# Reading a nanobody interface with CdiI

The target is a CdiI C-terminal domain-containing protein from Gammaproteobacteria.

Target sequence: MKVTCKTNKIGENFSAETASRLKRYISIGDDELEIEIGKEYVVYGIELWDNSPWLYICAEPYDEYPKPFALDFFEISDKKLSSHWILKSKETHNNKNKTQFVFQEWAEDDSFYENLVNEDQTCITIFNRYKKLIDTE

Starting nanobody, numbered sequentially like the target: DVQLVESGGGLVQAGGSLRLSCAASGFKFRNYYMYWGRQAPGKGREWVSGINDDGSSTYYADSVKGRFTISRDNAKNTLYLQMNNLKPEDTALYYCARKLNPLSDDIYWGQGTQVTVSS

Predicted starting complex, target first:
């Protein structure tokens, strides 16, 4: 799955409802996200959160972990889901559902993503393996 | 052990300035989203300001925009809040917080530092 950035800030292109929802999670004001308008990104996972899809992408090619960005900032340029994803769903503390389409080690270990962000070498090795596989699909 | 230790609070007259600091340890500070929250007496906790992992994006509550500046020093594992033109309504216990990303419900809060603004 690949997406192309159409905007990198919350602006007048969004409905008031969409803008209000996004502002709960990302910067308020004129700050631009670290994604580039017109650039295509590979999606390494999807999270369905607060009635909306969020995409895990590497904004920079050297990133050791993907970060979540709202689908609202993108156009889908390749609609095919990765063959390496599995579905996981669970209810969170706040009675919100969290549904993920991510690779197996991420789906099956609630600590995997935080360990990856904390630079655990085993998690980095696993992510880099899936990144290569997904990049070549 | 994850720790967030706030400092720099105190008593200040209206129109004055304070700089809060938050010393972080026990995690990769540079990879986390960082936030300041505050709680006034008898009120709920509210978000004041936030900053992304590399400091390239910031946000401010409308009540503090233009007066407060969030920053971070990833080499020193320290978060800052510069507070200028302080008002009595800024009186609160100020908390440092971390989030893994904007979607995380798992928030780690510090103990807080008191800011009291007198008229």
């Amino acid at each position: 799955m690949k997406v192309t950035c159409k905007t990198n800030k919350i602006g007048e292109n969004f409905s008031a409802e969409t803008a209000s929802r996004l502002k709960r999670y990302i910067s308020i004001g004129d700050d631009e996200l670290e994604i580039e308008i017109g650039k295509e990104y590979v999606v390494y996972g999807i999270e369905l959160w607060d009635n909306s899809p969020w995409l895990y992408i590497c904004a920079e090619p050297y990133d050791e972990y993907p970060k979540p960005f709202a689908l609202d900032f993108f156009e889908i340029s390749d609609k095919k889901l990765s063959s390496h994803w599995i579905l996981k769903s669970k209810e969170t503390h706040n009675n919100k559902n969290k549904t993920q389409f991510v690779f197996q080690e991420w789906a099956e270990d609630d600590s995997f993503y935080e360990n990856l962000v904390n630079e655990d070498q085993t998690c980095i090795t696993i992510f880099n393996r899936y990144k290569k596989l997904i990049d070549t699909e | 052990d994850v720790q967030l230790v706030e400092s720099g609070g105190g008593l200040v007259q209206a129109g004055g300035s304070l700089r809060l600091s938050c010393a972080a340890s026990g995690f990769k500070f540079r990879n986390y989203y960082m936030y300041w929250g505050r709680q006034a007496p008898g009120k709920g906790r509210e978000w004041v300001s936030g900053i992304n992992d590399d400091g390239s994006s910031t946000y401010y509550a409308d009540s503090v925009k233009g007066r407060f500046t969030i920053s971070r020093d990833n080499a020193k594992n320290t978060l800052y809040l510069q507070m200028n033109n302080l008002k009595p309504e800024d009186t609160a216990l100020y908390y440092c917080a971390r989030k893994l990303n904007p979607l995380s419900d798992d928030i780690y809060w510090g103990q807080g530092t008191q800011v009291t603004v007198s008229s």

Nothing here is measured in a lab: the structures and the outcomes are all computed predictions.

## Round 1

Problem: What does Y32->W + N101->T do to the starting nanobody?

Solution: It is predicted to bind better and becomes the incumbent. In CDR1, W32 gives up tyrosine's hydrogen bond to target E114, keeps the one to N118, and extends its packing to E114 and V117. In CDR3, T101 adds target Y113 to its contact with P68. Broader packing at either position may explain the gain.

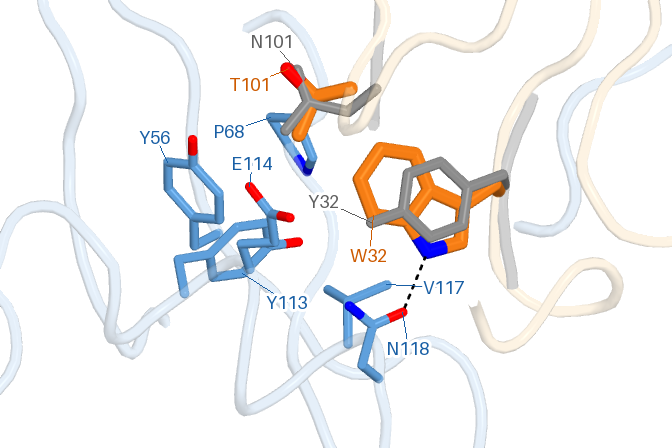
Y32->W + N101->T near target P68, Y113, E114, V117 and N118, with old side chains gray, new ones orange and target residues blue. Here and below, any dashes link polar atoms that lie close in one sampled model; only those that persist from model to model count as bonds in the text.

## Round 2

Problem: How does F27->V + D53->R compare with the incumbent?

Solution: The modelled interaction gets far weaker. In CDR2, D53 forms a salt bridge with target K67; arginine pairs with target E34 instead and puts positive charge beside K67, a plausible penalty. Binder L100 also loses its packing, while position 27 only grazes the target either way.

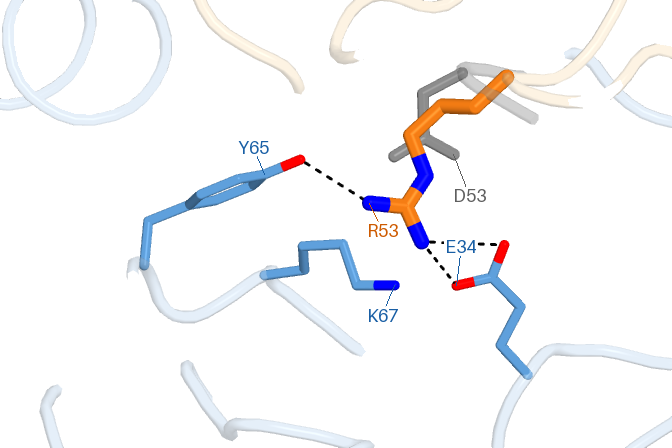
D53->R near target E34, Y65 and K67.

## Round 3

Problem: What about two aromatics, D53->W + P102->Y?

Solution: The calculation disfavors them. W53 rests against target E34 and K67 but cannot form the salt bridge, which may be the cost. In CDR3, Y102 contacts target Y25 as proline does.

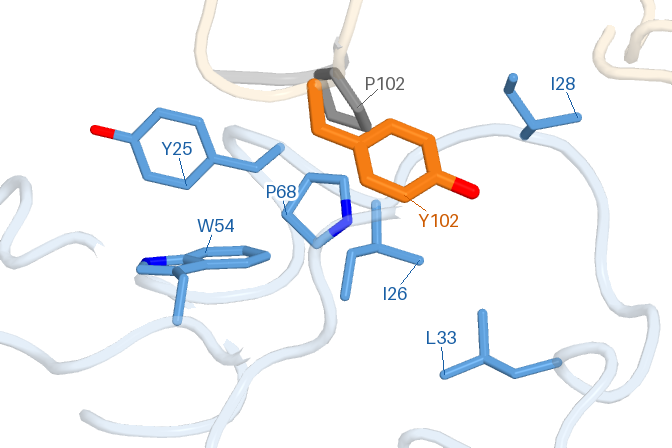
P102->Y near target Y25, W54 and P68.

## Round 4

Problem: What follows from W32->Y + Y33->W + K99->F + I107->V?

Solution: Predicted binding is about the same, so the incumbent stays. Y32 loses packing against target E114, while W33 gains target S27 and F99 gains target I26. Position 107 makes no lasting contact. The gains and losses may cancel.

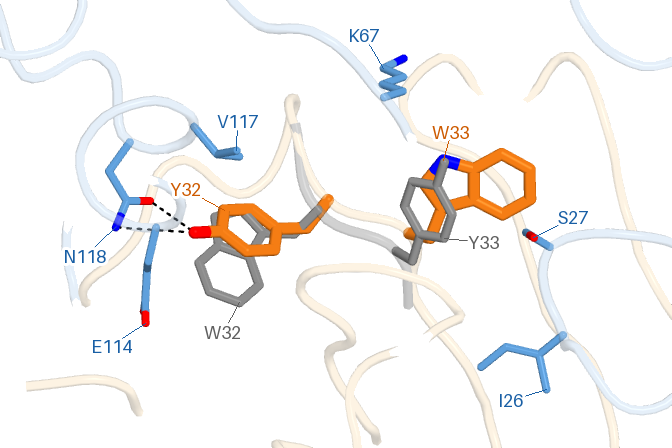
W32->Y + Y33->W near target S27, E114, V117 and N118.

## Round 5

Problem: How does K28->T + L100->N fare?

Solution: The pair is predicted to stabilize the complex and is carried forward. T28 trades a salt bridge with target E119 for an added hydrogen bond to the N118 backbone. N100 gives up leucine's packing against target Y113, E114 and V117, while binder P102 shifts from target Y25 to P68 and Y113. The new bond or the resettled loop may outweigh the losses.

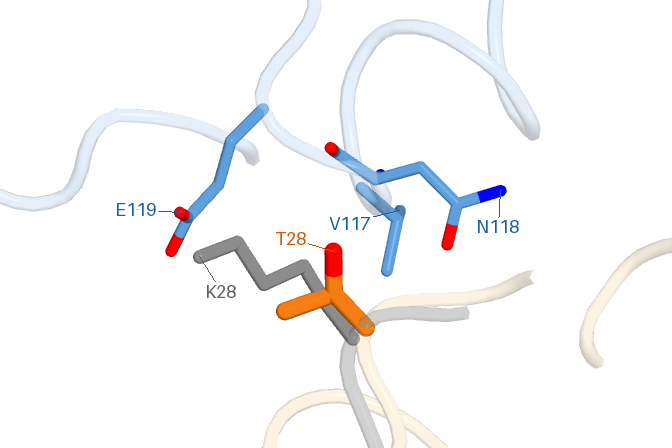
K28->T near target V117, N118 and E119.

## Round 6

Problem: What happens with W32->Y + S57->N?

Solution: This variant is predicted to bind worse. N57 gains contact with target D31, but Y32 again loses packing against target E114. Tryptophan's larger ring probably covers this helix better, although the two replacements are not separated.

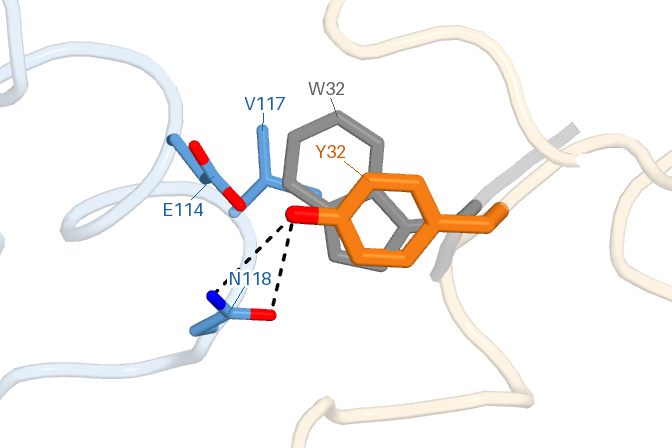
W32->Y near target E114, V117 and N118.

## Round 7

Problem: Where does W32->Y + Y33->G + D54->S + N100->L land?

Solution: The calculation finds little difference, and the incumbent remains. Y32 loses target E114 and G33 loses target S27. In possible compensation, S54 hydrogen-bonds to target E34, and L100 again lies against target Y113, E114 and V117.

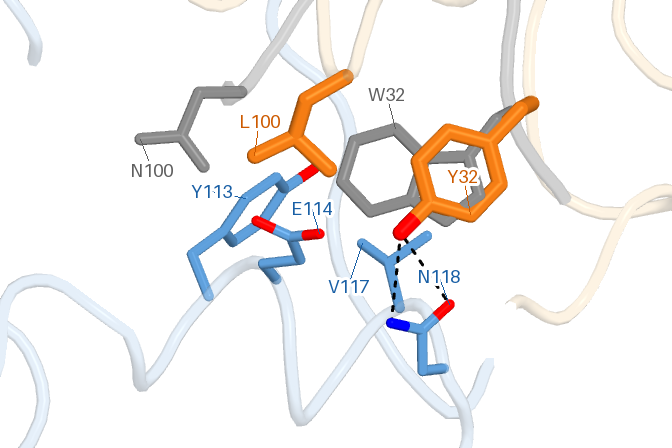
W32->Y + N100->L near target Y113, E114, V117 and N118.

## Round 8

Problem: What would you expect of R30->I + N31->V + S57->G + Y59->W?

Solution: It is strongly disfavored by the calculation. In the incumbent, R30 forms a salt bridge with target E119, and N31 hydrogen-bonds to E119 and the V117 backbone. Hydrocarbon side chains can do neither, a likely cost, though the CDR2 replacements near target I26 and D31 may contribute. The variant cannot be placed reliably, so its contacts are unknown.

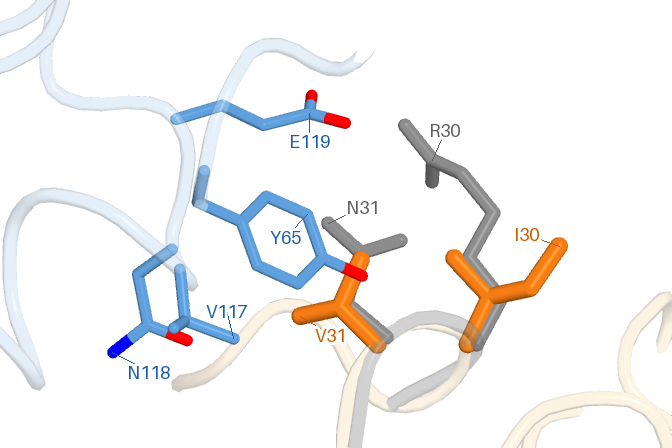
R30->I + N31->V, laid onto the earlier design's pose, near target Y65, V117 and E119.

## Round 9

Problem: What is the effect of F27->M + Y59->H + R98->K + N100->P?

Solution: The modelled interaction gets weaker. Binder K98 keeps arginine's charge but loses its salt bridge with target E114, perhaps through shorter reach, and H59 only brushes target I26. P100 gains packing against target Y113 and E114, but binder L103 loses its backbone hydrogen bond to target W49. M27 stays peripheral.

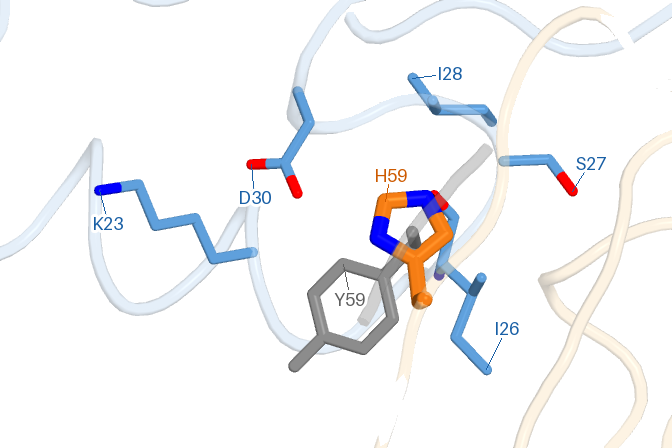
Y59->H near target I26, S27 and I28.

## Round 10

Problem: How does CDR3 take L103->P + S104->T?

Solution: The pair is predicted to destabilize the complex. L103 nestles among target Y25, E47, W49, W54 and P68; proline loses Y25 and P68, and T104 adds only glancing contact. This largely aromatic patch seems to suit leucine's longer nonpolar side chain.

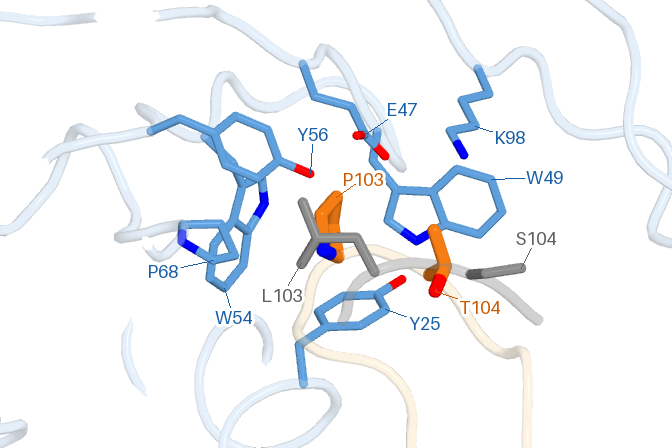
L103->P + S104->T near target Y25, E47, W49, W54 and P68.

## Round 11

Problem: What comes of Y33->D + D53->E + Y59->A + N100->V?

Solution: The set is favored by the calculation and becomes the incumbent. E53 keeps the salt bridge with target K67 without sitting close to target E34, which may ease repulsion. Position 33 moves from target S27 to I28, and binder Y35 and Y108 gain packing against target I28 and E114, respectively. A59 loses target I26, and V100 makes little contact. No single replacement can take the credit.

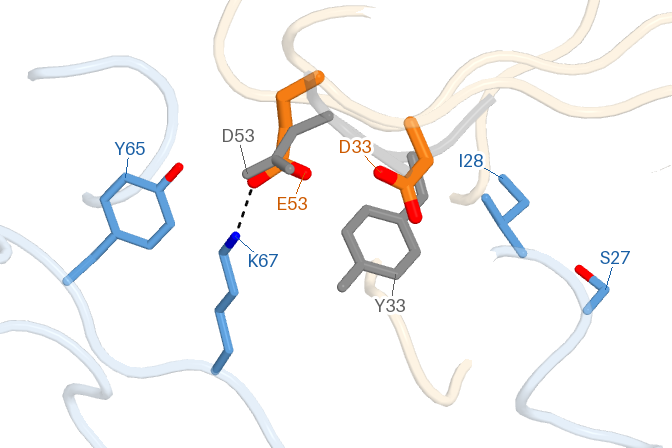
Y33->D + D53->E near target S27, I28, Y65 and K67.

## Round 12

Problem: How does Y35->L + N52->V compare?

Solution: Predicted binding hardly moves, and neither replacement is kept. Binder positions 35 and 33 lose target I28, while V52 gains target S27 and binder S57 hydrogen-bonds to target D31, apparently an even trade.

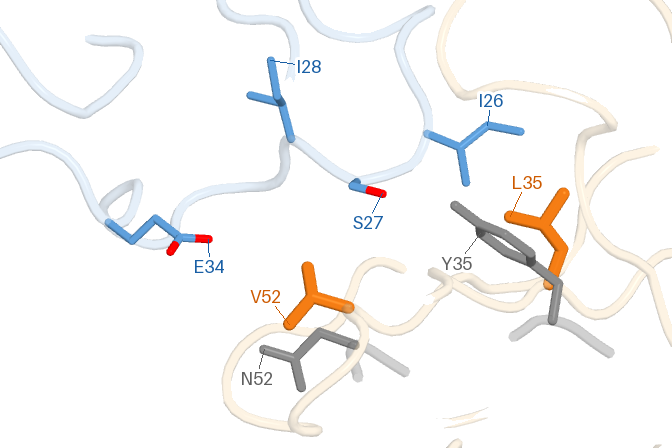
Y35->L + N52->V near target S27 and I28.

## Round 13

Problem: What about N52->V + L103->Y + D105->Y + Y108->V?

Solution: The variant is predicted to bind far worse. Y103 keeps target W54 and P68 but loses E47 and W49, suggesting a poor fit for the ring. Y105 exchanges polar links to target N94 and K96 for contacts with R24 and Y25, and V108 loses target E114. New packing between V52 and target I28 apparently cannot compensate.

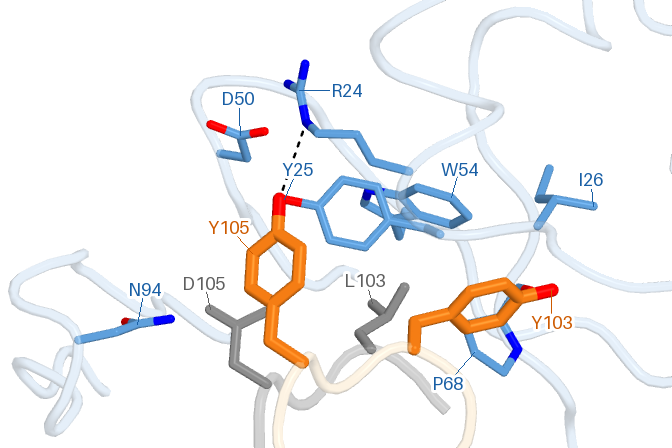
L103->Y + D105->Y near target R24, Y25, W54, P68 and N94.

## Round 14

Problem: What does N52->L + T58->Y do in CDR2?

Solution: The modelled interaction is about as strong as before, so the incumbent stands. L52 settles against target I28, while Y58, like threonine, only skims it. Extra packing on this target loop seems to add little.

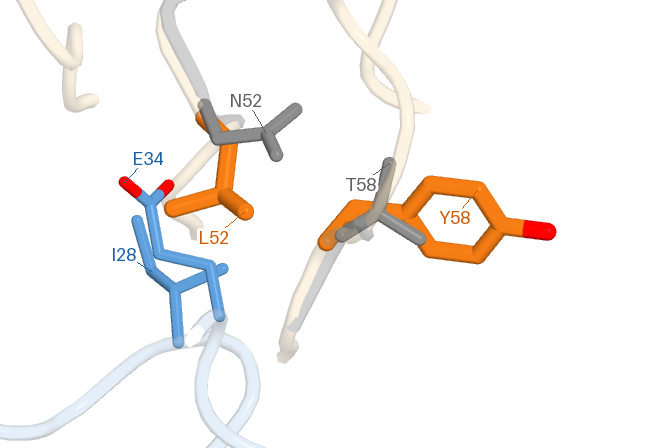
N52->L + T58->Y near target I28 and E34.

## Round 15

Problem: Where does W32->T + P102->L land?

Solution: It is predicted to destabilize the complex greatly. The small T32 loses target E114, V117 and N118, and L102 keeps target P68 but loses Y113. Binder Y108 also lets go of target E114, and binder L103 loses its hydrogen bond to target W49. The damage probably involves both loops.

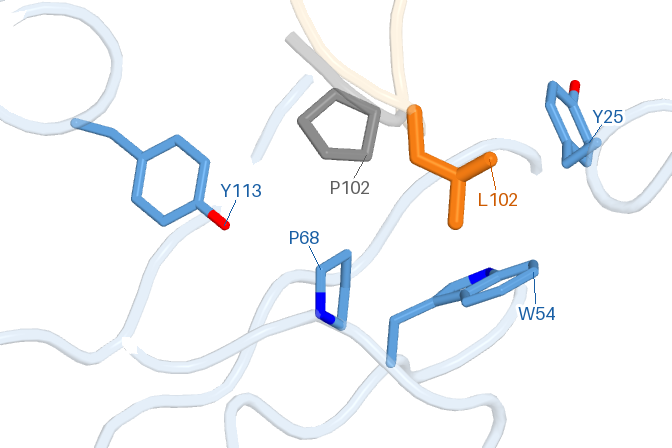
P102->L near target P68 and Y113.

## Round 16

Problem: What happens with T101->Y + P102->R?

Solution: The calculation disfavors the pair. Y101 gains hydrogen bonds to target E47, Y56 and Q100, but R102 loses target Y113 and brings positive charge near target K67. Repulsion, or the loss of proline's rigidity, may outweigh the new bonds.

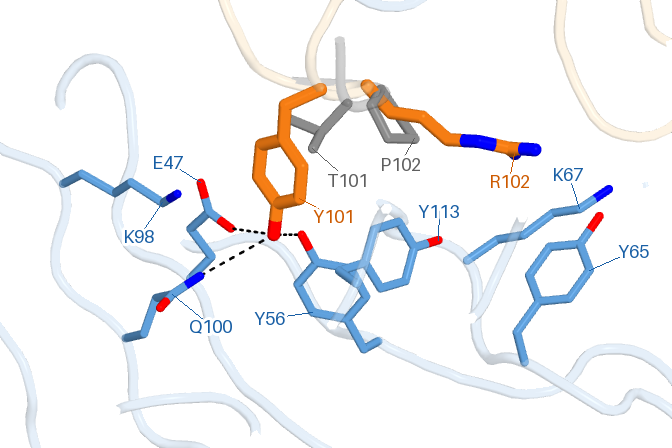
T101->Y + P102->R near target E47, Y56, K67, Q100 and Y113.

## Round 17

Problem: How does L103->G + Y108->L fare?

Solution: The modelled interaction gets much weaker. Glycine has no side chain to fill the space among target E47, W49, W54 and P68, and the backbone hydrogen bond to W49 disappears. L108 loses tyrosine's hydrogen bond and packing with target E114. Either loss could matter.

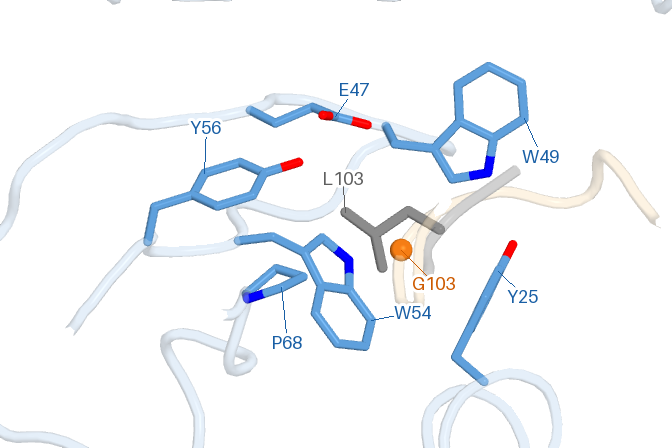
L103->G near target E47, W49, W54 and P68.

## What this target wants

The best design is the round 11 incumbent, predicted to bind far better than the start. It carries K28->T + Y32->W + Y33->D + D53->E + Y59->A + L100->V + N101->T.

Final sequence: DVQLVESGGGLVQAGGSLRLSCAASGFTFRNWDMYWGRQAPGKGREWVSGINEDGSSTAYADSVKGRFTISRDNAKNTLYLQMNNLKPEDTALYYCARKVTPLSDDIYWGQGTQVTVSS

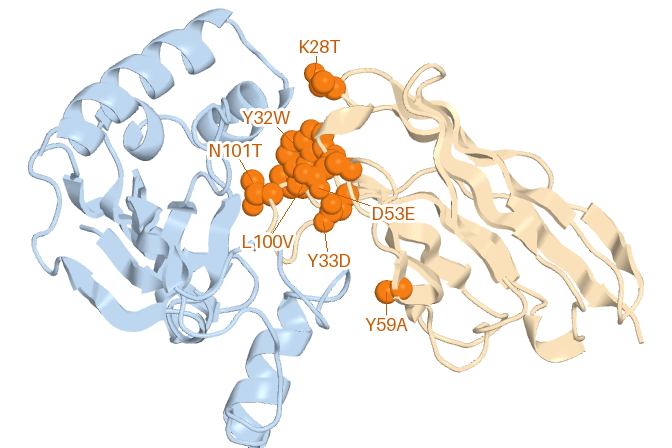
The whole final complex, with the target pale blue, the binder pale orange and side chains that differ from the start as orange spheres.

Every round combines replacements, so preferences at single positions are inferences. In CDR1, the predictions favor polar T28, R30 and N31 facing target V117 to E119, and a large aromatic at 32, preferably tryptophan. In CDR2, they favor an acid at 53 to pair with target K67.

In CDR3, they favor R98 and Y108 bonding to target E114, compact T101 and P102 against target Y113, leucine at 103 among target W49, W54 and P68, and D105 beside target N94 and K96.

Binder positions 33, 52 and 100 accept varied side chains. The predictions argue against positive charge near target K67, nonpolar residues at binder 30 and 31, a small residue at 32, and disturbing P102 or L103, even when new contacts appear elsewhere.